Interviewer: The starting design is a 68-residue minibinder against an endonuclease/exonuclease/phosphatase domain-containing protein from Ditrysia.

Target: MRRPGEGIEERNDYIMFHKGEHTGQKGVGFLIKSKLKKNIMGFEGVSDRIAVVHLKFPGYKKNWAIFQIYAPTEKAGKSEIEYFYESISEAIKPHYNNNIIIMGDFNAQVGERQTGEESSIGKFGHGKRSQNGQKLVEFMMENNLILMNSCFNKKTKSKWTWSSPGAKFKTKLTLL

Starting design: DDSDSGNVLVRVSPDSDDDERRFLPALARALLRLLEEAARSGSPVETRLRFRRKNGSTIEISIAIYPV

How does it sit?

Designer: The binder's first strand pairs with the target's backbone at I100, I102, G104, I146 and M148. Its helix covers hydrophobic target residues, including W64, I101 and M148, and its other strands add peripheral contacts. All structures and outcomes here come from a model's predictions, not from measurement.

Interviewer: Take binder mutations N7→H, P14→M and L35→N. N7 pairs with target G104 and lies against F106, L147 and N149. P14 grazes target Y96, and L35 grazes M103 and G104.

Designer: Predicted affinity is lower, so the starting design remains the template, our best so far. H7 adds hydrogen bonds to the backbone of target F106 and A108, M14 has no stable partner, and N35 only brushes W162. Losing proline's rigidity or leucine's hydrophobicity could be the cost, but neither is isolated.

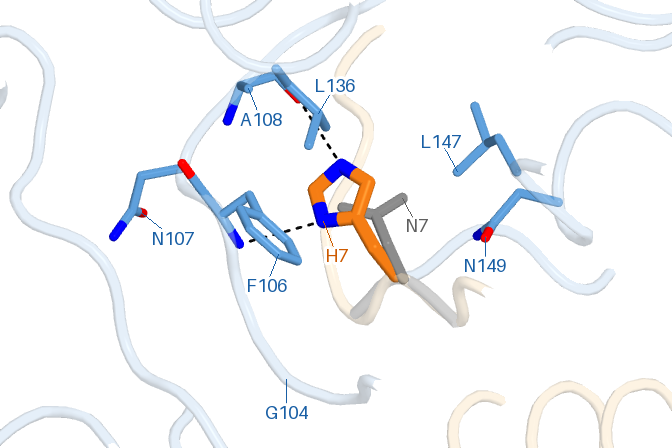
N7→H near target G104, F106 and A108, with the old side chain gray, the new one orange and target residues blue. In every panel, a dashed line is a polar contact in that particular model; the discussion ignores those that don't recur across predictions.

Interviewer: What about E20→D, E36→D and A64→G? Binder E20 touches target Y60 and hydrogen-bonds to K62 and N99. E36 skims target K154, and A64 rests on L31.

Designer: Predicted affinity is about the same, and the template stays. The shorter D20 and G64 hardly reach their partners, and D36 loses its own, suggesting those contacts contribute little here.

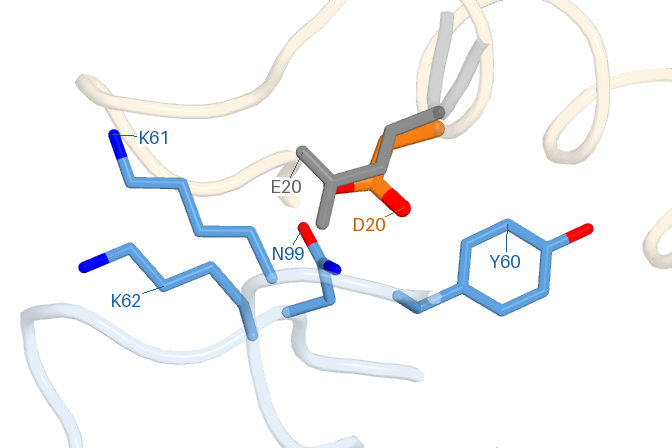
E20→D beside target Y60, K62 and N99.

Interviewer: And S62→A, where the binder's serine lies against target K33?

Designer: The model sees no real difference. Alanine keeps that contact, so the hydroxyl seems dispensable.

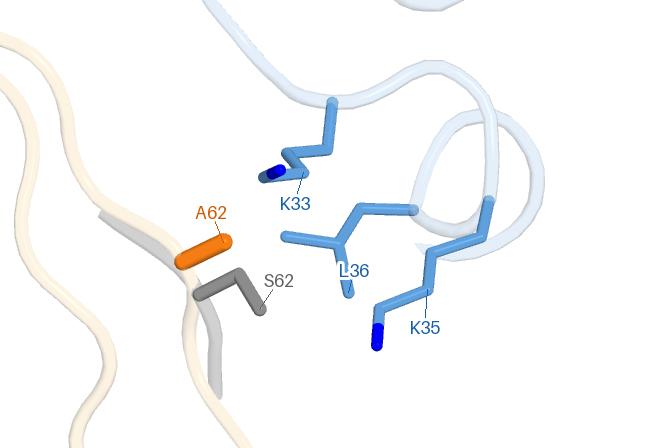
S62→A beside target K33, K35 and L36.

Interviewer: Consider L24→H, L27→A and E46→A. Binder L24 has no regular partner, L27 sits on target W64 and I101, and E46 bonds to target Y14 and K33.

Designer: This variant is far less likely to bind, by the model, which cannot place it reliably. Stripping hydrophobic surface from the helix may be responsible, though losing the salt bridge to K33 could matter too.

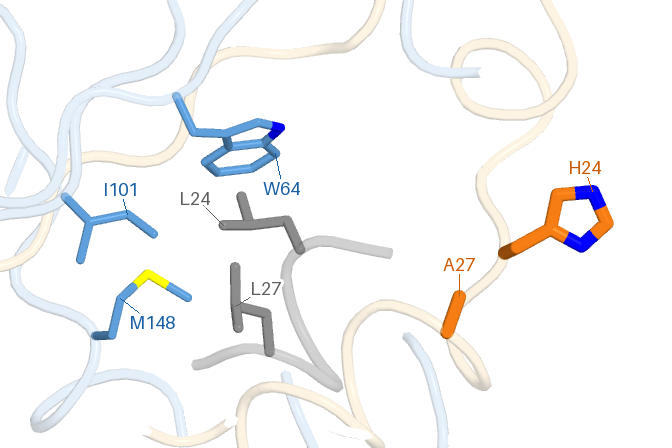
L24→H and L27→A laid onto the earlier pose, near target W64, I101 and M148.

Interviewer: How does R11→L fare? Binder R11 pairs with target I100, hydrogen-bonds to the backbone of Y96 and N143, and lies along N144 and L145.

Designer: Predicted affinity decreases sharply, and no dependable pose emerges. Leucine's side chain cannot donate hydrogen bonds, which probably leaves this end of the strand poorly anchored.

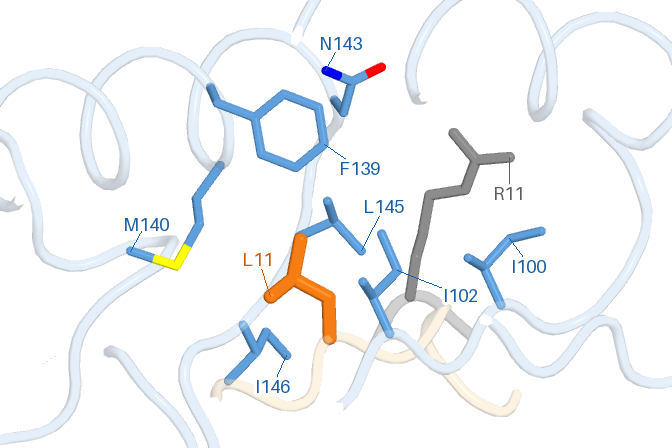
R11→L laid onto the earlier pose, near target I100, N143 and L145.

Interviewer: And R11→N, replacing that same arginine?

Designer: It underperforms the template in silico, though less severely. N11 keeps the pairing with target I100 and bonds to the backbone of N144, but no longer to Y96 or N143. The site seems to favor a hydrogen-bond donor, preferably a long one.

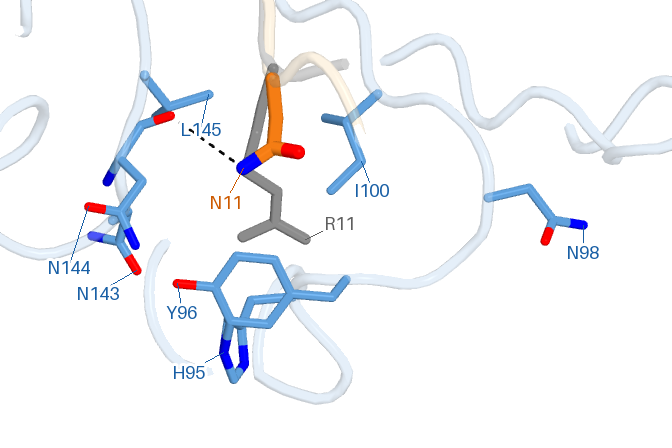
R11→N among target Y96, I100, N143 and N144.

Interviewer: What of D2→Q, in the binder's opening loop, where aspartate touches target Q109?

Designer: Predicted affinity is essentially unchanged. Q2 finds no lasting partner, so the original contact looks expendable.

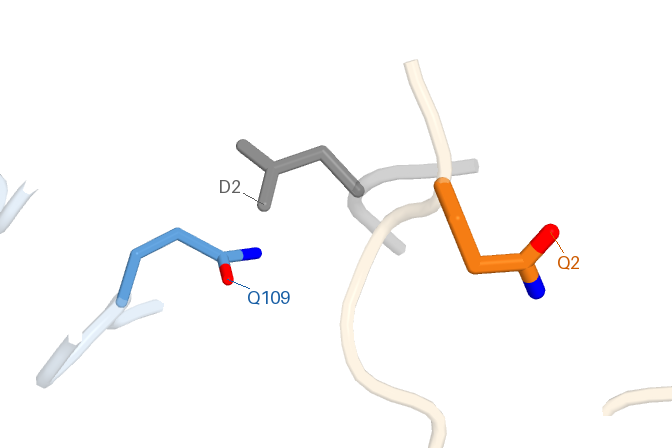
D2→Q near target Q109.

Interviewer: Now V8→I, L9→Y, R53→M and I61→L. Binder V8 pairs with target M148, while L9 nestles among I102, F106, F139, M140, L145 and L147. R53 brushes target G59 and Y60, and I61 touches F57.

Designer: The set is expected to hurt. I8 adds target M103, M53 loses contact, and L61 moves to L175. Y9 reaches target L136 but gives up F139 and L145. A bulky, hydroxyl-bearing ring may suit that hydrophobic pocket poorly, although the other mutations could contribute.

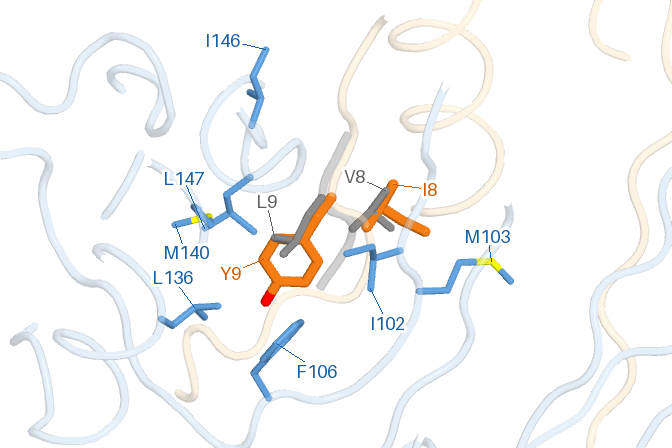
L9→Y and V8→I among target I102, M103, F106 and M140.

Interviewer: What happens with G6→V? The binder's glycine makes a backbone hydrogen bond to target N149.

Designer: Predicted affinity is higher, and this becomes the template. V6 keeps that bond and meets target F169, while binder S5 gains hydrogen bonds to target D105 and F106. Valine favors strand geometry, so it plausibly steadies this segment as well as adding hydrophobic contact.

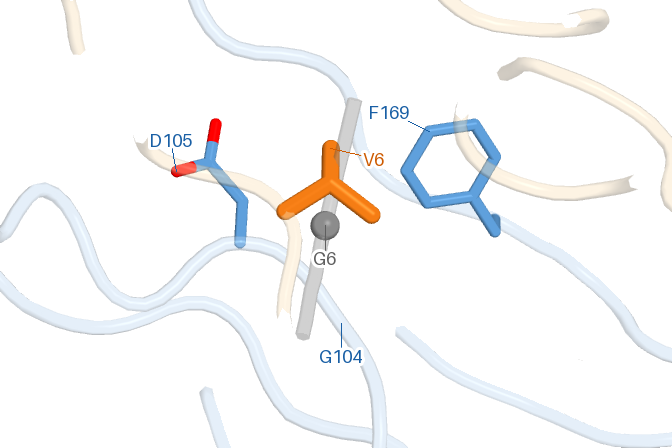
G6→V beside target G104, D105 and F169.

Interviewer: On that template, take V10→A, P25→F and L32→A. Binder V10 pairs with target I146 and touches M148, P25 skims M148 and F152, and L32 meets N149.

Designer: Predicted affinity increases greatly, and all three are carried forward. F25 lies on target I146 and M148, A10 keeps valine's contacts, and A32 eases away from N149. Binder F23 and L27 also gain target F57. The ring probably covers a hydrophobic patch, perhaps with the alanines making room, but their shares cannot be separated.

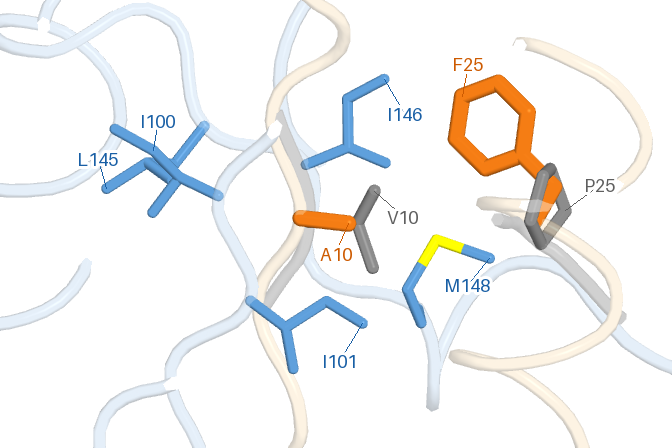
V10→A and P25→F near target I146 and M148.

Interviewer: How about V6→T, L9→Y, S13→N and F23→Y? Binder V6 now touches target D105, W162 and F169, and L9 fills its pocket. S13 bonds to target N97 and N99, and F23 rests on F57, Y60 and W64.

Designer: By the model, binding is much less likely, and the placement is uncertain. Adding hydroxyls at hydrophobic contacts is a plausible cause. Tyrosine at binder position 9 again accompanies a loss, though it never appears alone.

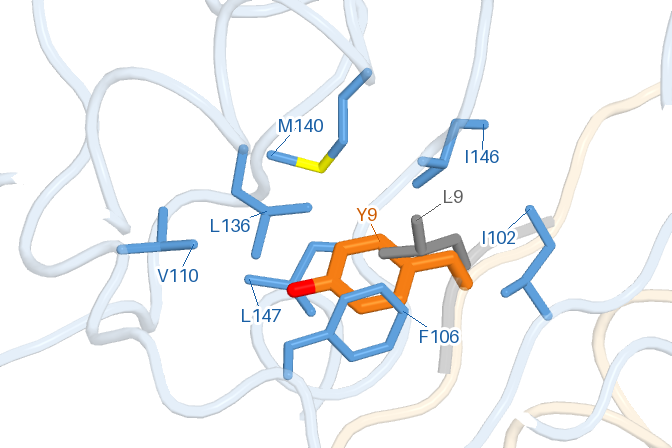
L9→Y among target I102, F106, M140 and L147.

Interviewer: Take D1→P, S3→D, E36→V and V68→Y. Binder D1 has no fixed partner, S3 touches target Q109, and E36 now bonds to N149 and K154. V68 pairs with target K168 and touches K26 and K170.

Designer: The variant performs about like the template in silico, so nothing is adopted. P1 grazes target Q109 and W162, D3 meets W162, and Y68 keeps the K168 pairing. V36 gives up the salt bridge to K154. These edge positions appear tolerant, unless their effects cancel.

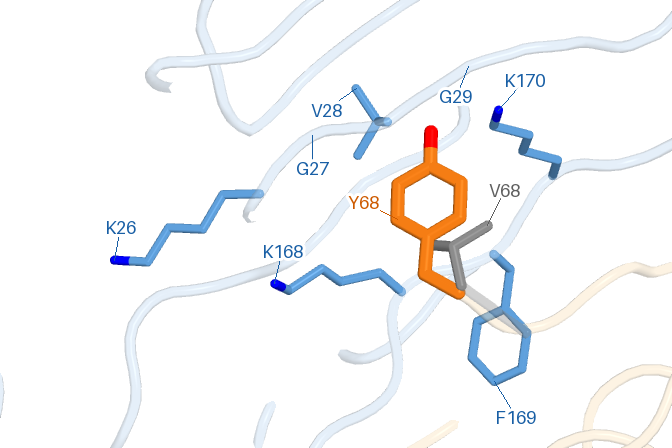
V68→Y beside target K26, K168 and K170.

Interviewer: And L35→Y? The binder's leucine now sits against target M103, G104 and F169.

Designer: Predicted affinity decreases. Y35 keeps those partners and even hydrogen-bonds to target T171, but binder S5 and V6 lose backbone bonds to target F106 and N149. The larger ring may be crowding the binder's strand.

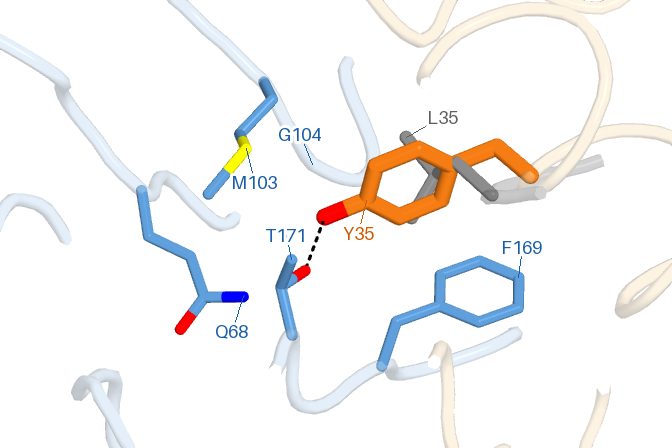
L35→Y near target M103, G104, F169 and T171.

Interviewer: What about A38→R, F51→Y and R53→A? Binder A38 touches target F169, F51 grazes Y60, and R53 now lies on Y60 and bonds to the backbone of G59.

Designer: Together they are expected to hurt badly. Y51 and A53 only brush target Y60, while R38, V6 and L35 of the binder all lose target F169. A long, charged arginine may disrupt that hydrophobic cluster, though losing R53's hydrogen bond could also count.

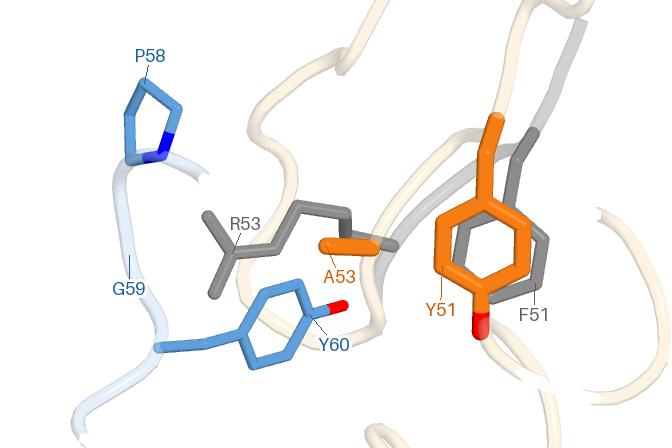
R53→A and F51→Y near target P58, G59 and Y60.

Interviewer: Consider S5→N. The binder's serine bonds to target D105, pairs with F106 and touches N107.

Designer: Predicted affinity holds level, and the template stands. N5 trades the bond to target D105 for one to the backbone of A108, apparently an even exchange.

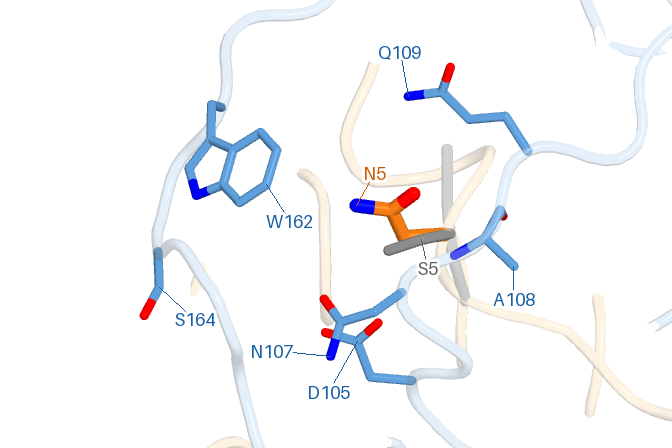
S5→N near target D105, N107 and A108.

Interviewer: And that S5→N with N7→H, L24→F and A64→E? Binder N7 still pairs with target G104 and touches F106, L147 and N149. L24 now lies on target W64 and N99, and A64 pairs with K172.

Designer: The combination outperforms the template in silico and replaces it. N5 bonds to target A108 and Q109, H7 reaches L136 and bonds to A108, F24 spreads onto I100 and I101, and E64 forms a salt bridge with K172. S5→N is neutral alone and N7→H also appears in a losing variant, so the wider hydrophobic cover and the charge pair are attractive explanations, but neither is isolated.

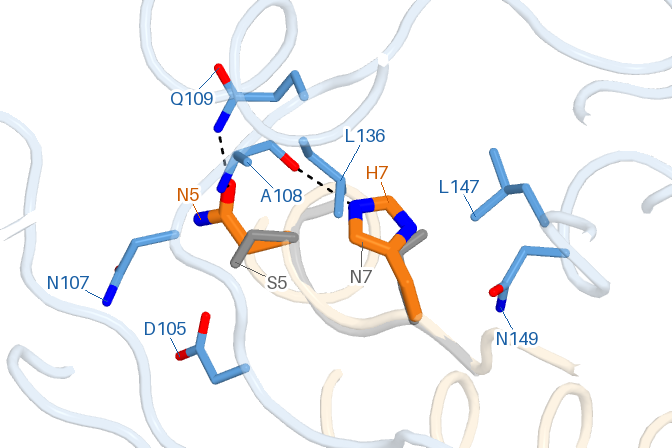
N7→H and S5→N near target A108, Q109, L136 and L147.

Interviewer: Which design comes out best overall?

Designer: That last variant, with much higher predicted affinity than the start and a confidently modelled interface. It carries S5→N, G6→V, N7→H, V10→A, L24→F, P25→F, L32→A and A64→E.

Final design: DDSDNVHVLARVSPDSDDDERRFFFALARALARLLEEAARSGSPVETRLRFRRKNGSTIEISIEIYPV

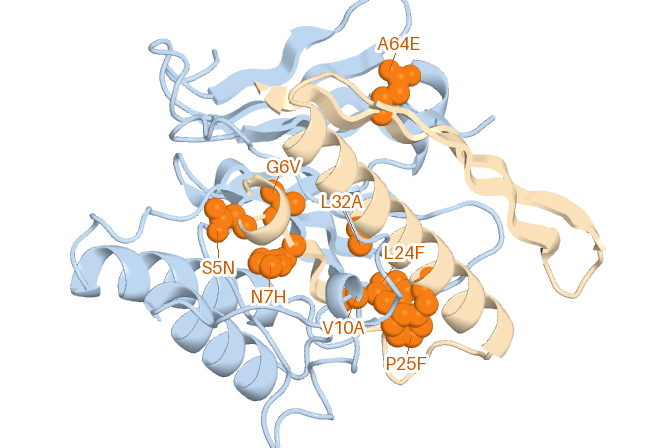
The whole final complex, with the target pale blue, the binder pale orange and side chains that differ from the start as orange spheres.

Interviewer: So what does this target want from a binder?

Designer: The predictions favor a first strand paired with the target's backbone, carrying valine at binder position 6 against target F169, leucine at 9 in the pocket around I102 and F139, and arginine at 11 reaching the backbone of Y96 and N143. In the best design, the binder's third strand also pairs with the target between K168 and L176, placing glutamate at 64 opposite K172.

On the binder's helix, they favor hydrophobic side chains: phenylalanines at 23 and 24 and leucine at 27 around target W64, phenylalanine at 25 over I146 and M148, and leucine at 35 and alanine at 38 beside F169. Alanines at binder positions 10 and 32 accompany the largest predicted gain, while the termini and position 36 seem forgiving.

The model disfavors leucine or asparagine at binder position 11 and tyrosine at 35. Less certainly, since the evidence comes from combined mutations, it argues against tyrosine at 9, removing arginine at 53, and shrinking the hydrophobic contacts of the helix around W64 or making those beside F169 polar.